Interviewer: The target is preprotein translocase subunit SecB from Coprobacillus cateniformis.

Target sequence: MLEYTIQDHEVIRNQFEVNQNNEHVNENLELDISGEIAVPTYDNNSNDIQVNIILTLGNDETRFKFLIETVTIISLLNQVSDIEQNCSDIAIQKTIETSNQILKIYNFNDITIPLPETASEIFES

Starting binder: DEDEDDDDDDYELFVVNARLRMDILPEDDDDEDEEEAEERRRRNREAFRAFWEELREMFKKQREEMKKGKGKKITKSGLRRRWRKRRRNR

In silico complex, binder last:
């Protein structure tokens, strides 16, 4: 079982644009996820992994276009394989949660980005 | 965070880049019945599973490049400067 703590989670960029002119918009929202993961090298005394995620929801043809960029600092409490995969999953889930909170603030309470299954749930050990 | 010796790299960098097309519809009154909603949720879960598997293969390849010394690395100060640069973009 992966054990970790989220040391920090910060929104460093957030953009939101409502499409006012589009009564017959595409209701299917396209989700893009990109970013990078900084994993401490062998001789670095840190156990903290830094994950930068850029999440984009929608485009010019949908009700809105939403962008969020986060930095998540993750401290692993046990040794795991696939650190990159596990930490990206943690940061992506956290970013989705944050995105859903921001969408509520913008009064788009009817839109919720579903959370993906984790790597541990997929492999079932 | 401190200014340290920049001769040594502190971090290995791995790239995340993937696209999902998902059916994310309003939860309010829609023509979608409950069976259609469950099918949409199932498709979305399958899309995320495929996305997760794609990332796994991508990181596997990047880790092999790191073992060959071809991977991207950065110092702590360099990583901090990249983060500050991104904050200034709108």
């Amino acid at each position: 079982m992966l054990e970790y703590t989220i040391q920090d989670h910060e929104v460093i960029r957030n953009q939101f644009e409502v499409n006012q002119n589009n009564e017959h918009v595409n209701e299917n929202l396209e989700l893009d996820i990109s970013g990078e993961i900084a994993v401490p090298t062998y001789d670095n005394n840190s156990n903290d992994i830094q994950v930068n995620i850029i999440l984009t929801l929608g485009n010019d043809e949908t009700r809105f276009k939403f962008l969020i960029e986060t930095v998540t600092i993750i401290s692993l409490l046990n040794q795991v394989s696939d650190i990159e995969q596990n930490c990206s999953d943690i940061a992506i889930q956290k970013t989705i949660e944050t995105s859903n909170q921001i969408l509520k603030i913008y009064n788009f309470n009817d839109i919720t980005i579903p959370l993906p299954e984790t790597a541990s749930e997929i492999f079932e050990s | 965070d401190e200014d340290e010796d920049d001769d040594d790299d502190d971090y290995e960098l791995f790239v995340v880049n993937a696209r999902l097309r998902m059916d994310i519809l309003p939860e309010d009154d829609d023509d979608e019945d409950e069976e259609e909603a469950e099918e949409r949720r199932r498709r979305n879960r399958e899309a995320f599973r495929a996305f997760w598997e794609e990332l796994r293969e991508m990181f596997k390849k990047q880790r092999e490049e790191m073992k060959k010394g071809k991977g991207k690395k950065i110092t702590k100060s360099g990583l901090r400067r990249r983060w500050r640069k991104r904050r200034r973009n709108r």

Designer: All structures and changes in binding here come from prediction, not measurement.

Interviewer: What does the first step, p.Leu13Arg + p.Ala18Pro + p.Leu79Ala, do?

Designer: The modelled interface deteriorates sharply. Arg13 still touches target Ala38, but shortening helical Leu79 removes its packing there. Proline has no backbone NH and may suit the binder's strand poorly, though no single swap is isolated.

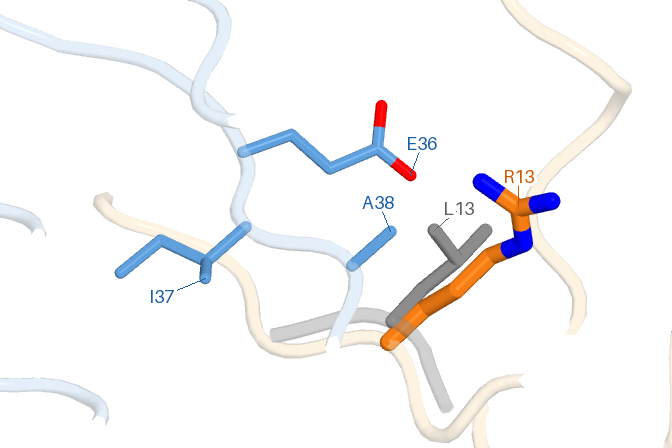
The p.Leu13Arg site by target Glu36, Ile37 and Ala38, with the old side chain gray, the new orange and the target blue. Throughout, dashed lines are the polar contacts of just the one model drawn; the text follows the consensus of the predictions, so the two can differ.

Interviewer: And p.Asp9Glu + p.Asp28Tyr, both in loops?

Designer: The prediction hardly moves. Position 9 loses a backbone hydrogen bond to target Thr41, while Tyr28 removes a negative charge near target Asp110 without making steady contact.

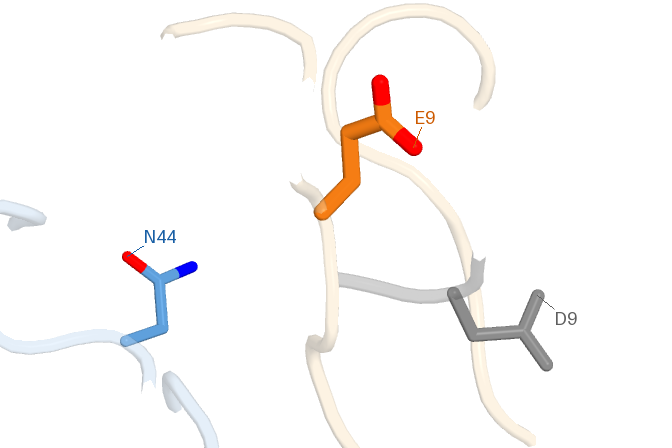
The p.Asp9Glu site near target Asn44, with the old binder overlaid on the new pose.

Interviewer: What about p.Tyr11Ile + p.Asn17Arg in the strand?

Designer: That design is less likely to bind, by the model. Tyr11 lies across target Ala38, Val39 and Pro40, whereas isoleucine reaches only Ala38. Position 17 grazes target Ser34 either way, so the lost ring is the likelier cause.

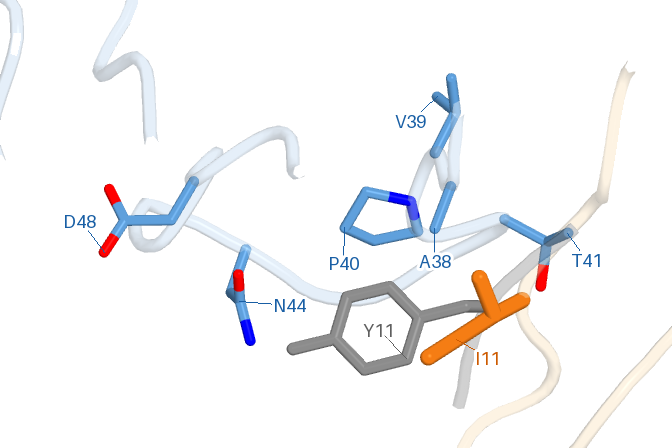
The p.Tyr11Ile site with target Ala38, Val39 and Pro40.

Interviewer: Next comes p.Arg21Ile + p.Phe48Leu.

Designer: The modelled interface holds level. In the first helix, position 48 trades target Pro116 for Pro114, while Ile21 only brushes the target's strand.

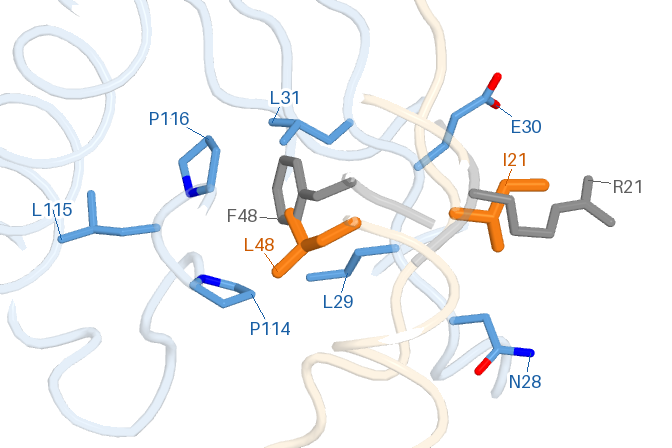
The p.Phe48Leu and p.Arg21Ile sites with target Glu30, Pro114 and Pro116.

Interviewer: How does p.Ile24Val + p.Arg56Gln fare?

Designer: About the same, by the model. Loop position 24 shifts from target Ile113 and Pro114 to Leu29 and Ile111. Gln56 stays beside target Gln85 but loses Phe123. The starting binder remains the current lead.

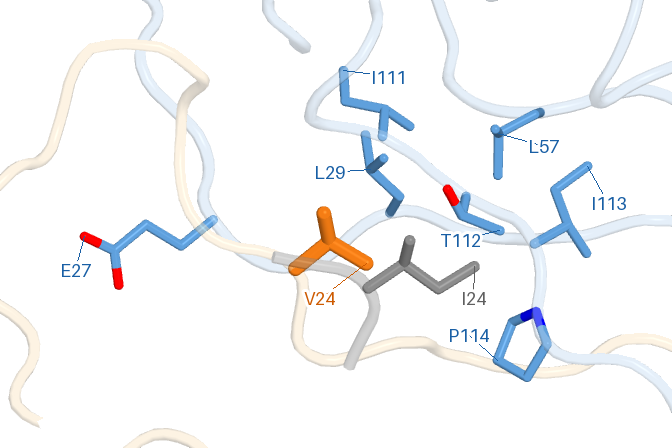
The p.Ile24Val site with target Leu29, Ile111, Ile113 and Pro114.

Interviewer: And p.Asp23Thr + p.Phe48Trp?

Designer: The modelled interface improves, and this becomes the current lead. Where Phe48 met only target Pro116, tryptophan also reaches Ile92, Ile96 and Leu115, and hydrogen-bonds to the Pro114 backbone. A large ring with an NH donor seems suited to this hydrophobic patch. Thr23 also settles against target Asn28, so credit may be shared.

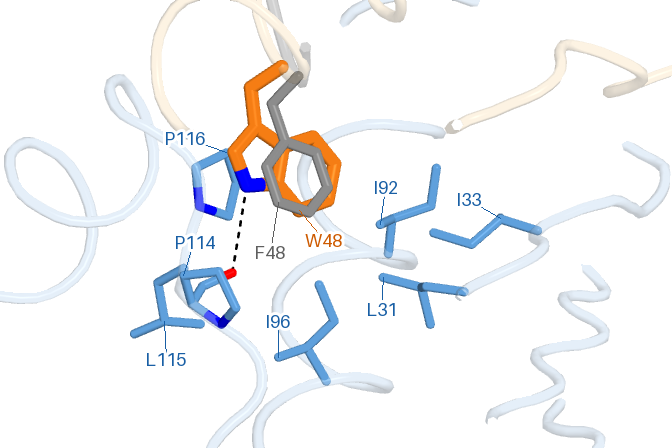
The p.Phe48Trp site with target Ile92, Ile96, Pro114, Leu115 and Pro116.

Interviewer: On that design, what does p.Phe14Trp + p.Ala18Lys + p.Arg45Tyr do?

Designer: It is about as likely to bind, by the model. Trp14 covers the same target residues as phenylalanine, Ile37, Val39 and Glu84. Lys18 hardly reaches the target, and Tyr45 gives up packing against target Glu117.

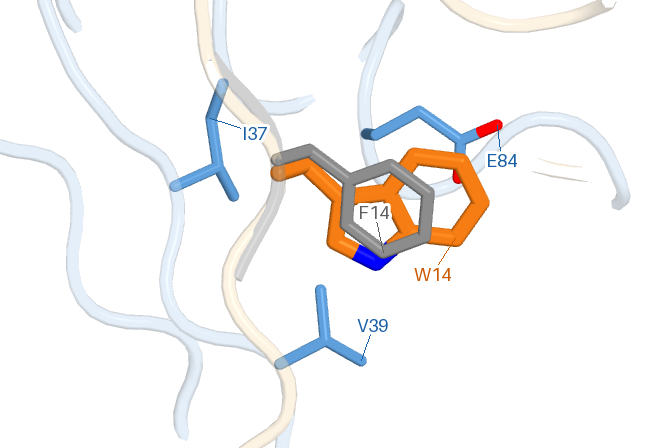
The p.Phe14Trp site with target Ile37, Val39 and Glu84.

Interviewer: Then p.Arg21Tyr + p.Met22Phe + p.Arg56His?

Designer: By the model, this is more likely to bind, so all three swaps join the current lead. Tyr21 rests on target Glu30, where arginine had no steady contact. Phe22 keeps methionine's contact with target Pro114 and adds packing on Leu31 and Ile113, plausibly filling a hydrophobic gap. His56 exchanges a salt bridge to target Asp82 for a hydrogen bond to Asp89. Their separate contributions are unknown.

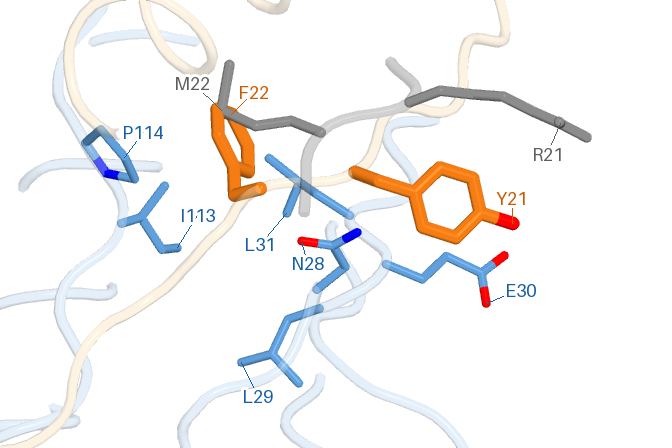
The p.Met22Phe and p.Arg21Tyr sites with target Glu30, Leu31, Ile113 and Pro114.

Interviewer: What happens with p.Ile24Pro + p.Glu27Ala in the loop?

Designer: The modelled interface improves, and both swaps are carried into the current lead. The contacts explain little: Pro24 loses isoleucine's packing on target Leu29 and Ile111 and its backbone bond to target Glu27, although binder Tyr21 gains a hydrogen bond to target Glu30. Proline may stiffen the loop, and alanine may ease repulsion near target Asp110.

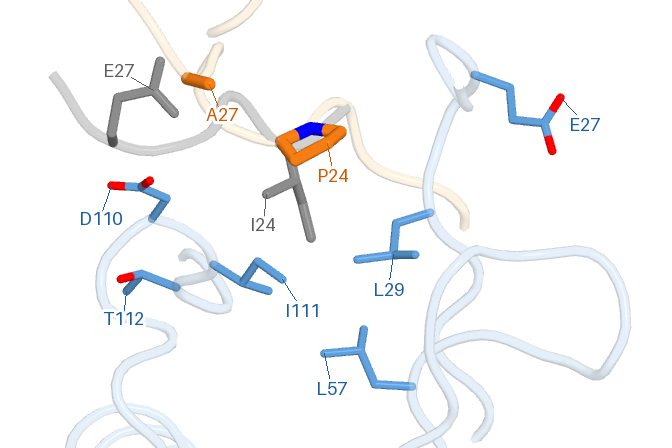
The p.Ile24Pro and p.Glu27Ala sites with target Glu27, Leu29 and Asp110.

Interviewer: And p.Glu12Asp + p.Ala18Ser?

Designer: Here the modelled interface deteriorates. Both positions keep their backbone bonds, to target Val39 and Ile33 respectively, but binder Tyr21 and Arg86 each lose a hydrogen bond. Aspartate's low preference for strands could contribute.

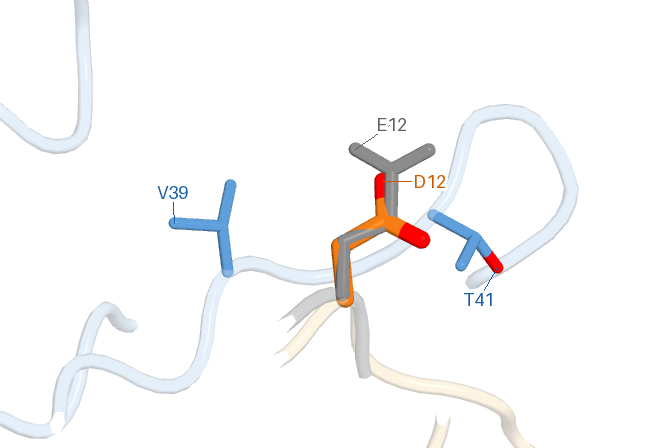
The p.Glu12Asp site with target Val39 and Thr41.

Interviewer: How about p.Asp9Glu + p.Phe14Tyr?

Designer: The model sees no real change. Glu9 keeps the backbone bond to target Thr41, and Tyr14 packs as phenylalanine does, its hydroxyl finding no partner.

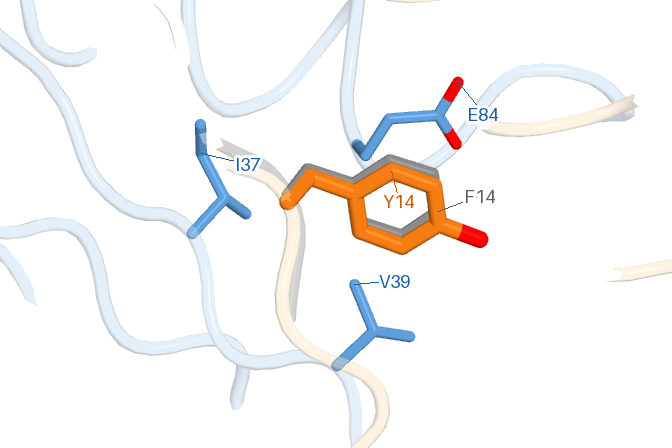
The p.Phe14Tyr site with target Ile37, Val39 and Glu84.

Interviewer: What comes of p.Val16Ala + p.Ala18Pro + p.Arg45Ala?

Designer: A design far less likely to bind, by the model. Ala16 loses valine's packing on target Gly35, while position 45 had little contact to lose. Pro18 retains a backbone bond to target Ile33, but both designs containing it fall steeply, suggesting strain in the paired strand.

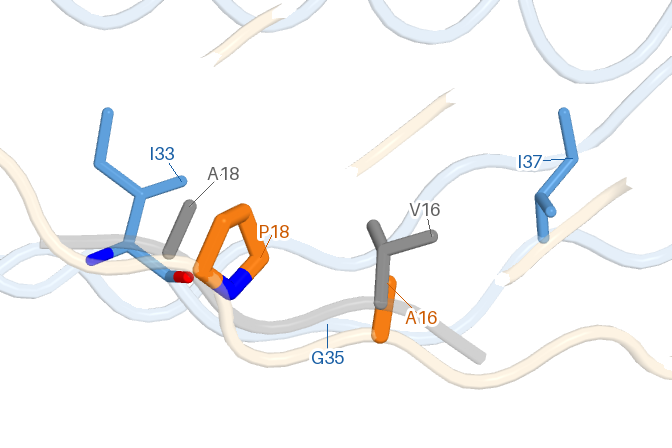
The p.Val16Ala and p.Ala18Pro sites with target Ile33, Gly35 and Ile37.

Interviewer: And p.Tyr11Phe + p.Leu25Trp + p.Arg86Glu?

Designer: The modelled interface deteriorates. Arg86, in the second helix, forms a salt bridge with target Glu36 and hydrogen bonds to Ser34 and Asn52. Glutamate loses them all, perhaps repelled by that acidic surface. Phe11 also drops tyrosine's hydrogen bond to target Gln50, while Trp25 gains packing on target Thr112.

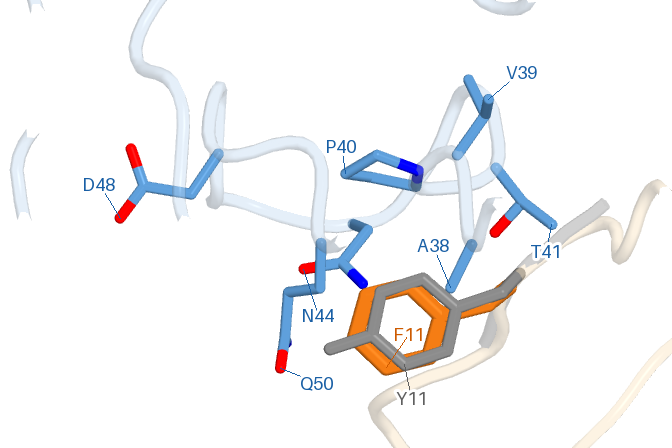
The p.Tyr11Phe site with target Ala38, Val39, Pro40 and Gln50.

Interviewer: What about p.Ala18Asp + p.Arg86Gln?

Designer: Binding becomes much less likely, by the model. Neutral Gln86 only skims target Asn52 and Glu69, so removing arginine's network may be costly even without reversing the charge. Asp18 keeps its backbone bond to target Ile33, but may add to the loss as a poor strand former.

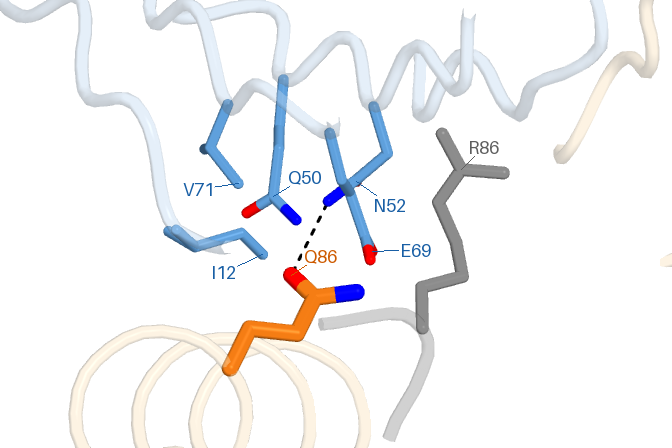
The p.Arg86Gln site near target Asn52 and Glu69, with the old binder overlaid on the new pose.

Interviewer: Next is p.Asp9Glu + p.Lys73Arg.

Designer: The modelled interface is essentially unchanged. Both loop swaps conserve charge, position 9 keeps its bond to target Thr41, and position 73 has no lasting target contact either way.

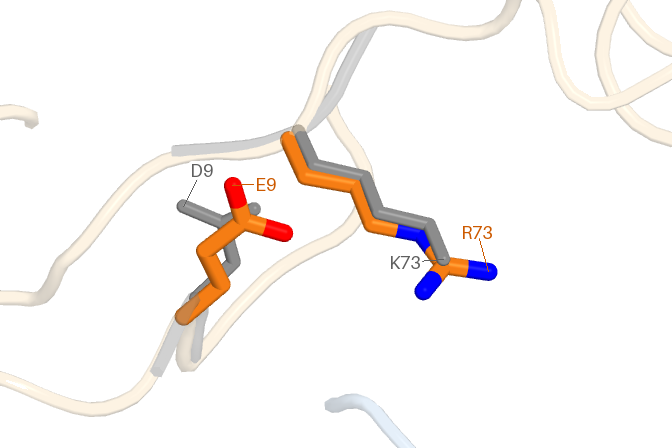
The p.Asp9Glu and p.Lys73Arg sites, with no target residue close enough to draw.

Interviewer: And p.Phe14Tyr + p.Glu54Arg?

Designer: The prediction matches the current lead. Tyr14 preserves phenylalanine's contacts, and helical position 54 stays clear of the target with either charge.

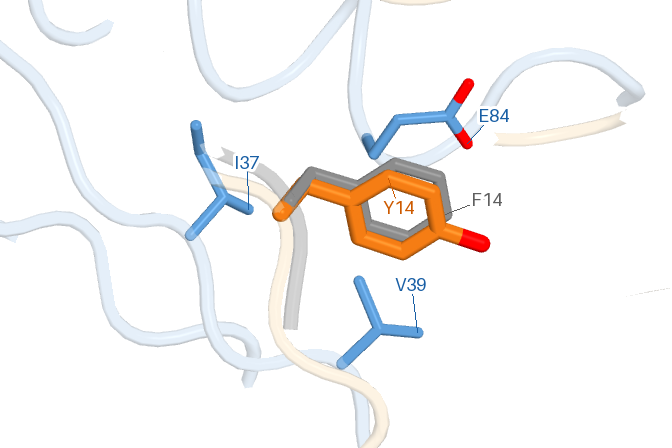
The p.Phe14Tyr site beside target Ile37, Val39 and Glu84.

Interviewer: How does p.Glu12Asp + p.Leu13Phe + p.Phe51Leu turn out?

Designer: It is less likely to bind, by the model. Phe13 adds contact with target Glu36, but binder Val15 and Trp83 lose their packing there, possibly through crowding. Leu51 still meets target Ile33. Asp12 keeps its backbone bond, yet now appears in two setbacks, making it suspect.

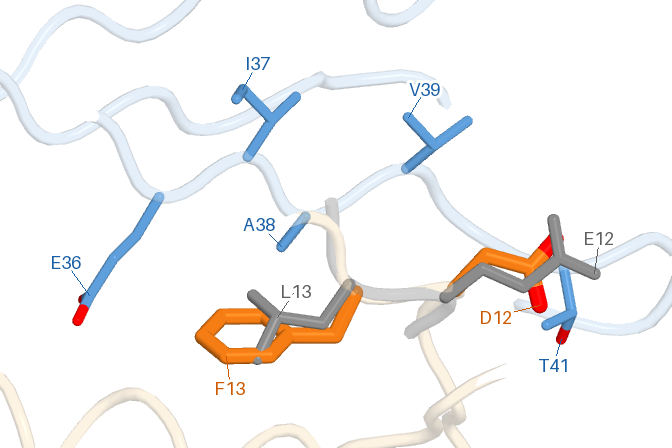
The p.Glu12Asp and p.Leu13Phe sites with target Glu36, Ala38 and Val39.

Interviewer: And p.Phe22Tyr + p.Leu25His?

Designer: The modelled interface neither improves nor deteriorates appreciably. Tyr22 gains a hydrogen bond to the backbone of target Ile111 but loses packing on Leu31, perhaps an even trade. His25, like leucine, only grazes target Asp110.

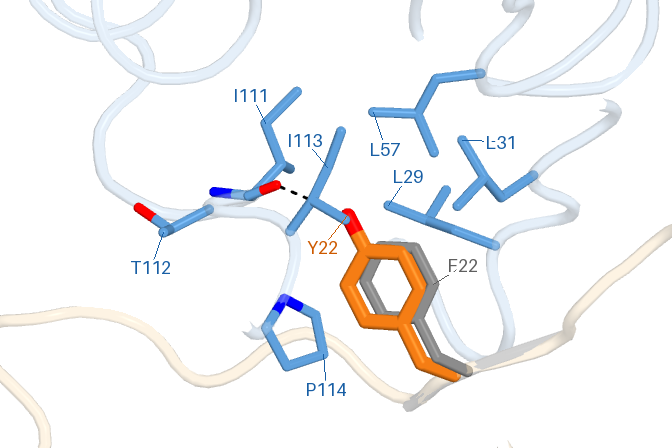
The p.Phe22Tyr site with target Leu31, Ile111, Ile113 and Pro114.

Interviewer: Which design is best overall?

Designer: The current lead, carrying p.Arg21Tyr + p.Met22Phe + p.Asp23Thr + p.Ile24Pro + p.Glu27Ala + p.Phe48Trp + p.Arg56His. Its interface is confidently predicted, and by the model it is far more likely to bind than the start.

Final binder: DEDEDDDDDDYELFVVNARLYFTPLPADDDDEDEEEAEERRRRNREAWRAFWEELHEMFKKQREEMKKGKGKKITKSGLRRRWRKRRRNR

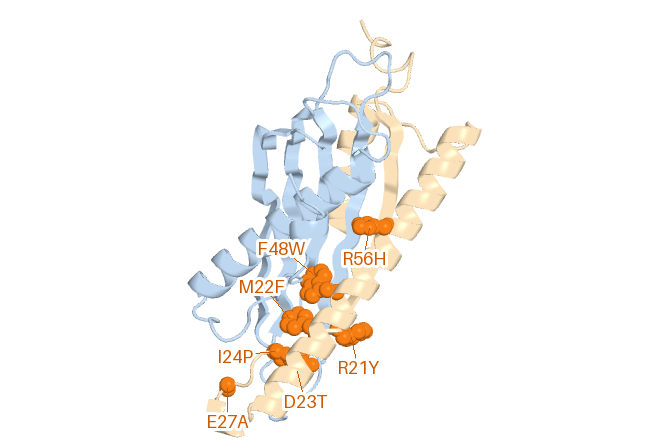
The final complex, with the target pale blue, the binder pale orange and changed side chains as orange spheres.

Interviewer: So what does this target want from a binder?

Designer: The predictions favor a binder strand, roughly positions 12 to 22, paired backbone to backbone with target Leu29 through Val39. Along it they favor Tyr11, Val16, and an aromatic ring at 14 and 22. Phe22 and Trp48 cover the hydrophobic region around target Leu31, Ile96 and Pro114, while Trp52 and Phe59 lie against the target's helix. Polar partners suit the acidic patches: Tyr21 at target Glu30, His56 at Asp89, and Arg82 and Arg86 at Glu36. The binder's loop does well with Thr23, Pro24 and Ala27.

The predictions disfavor proline or aspartate at 18, aspartate at 12, losing the ring at 11, and replacing Arg86 with an acidic or neutral side chain. Each of these comes paired with other swaps, so its individual cost remains an inference.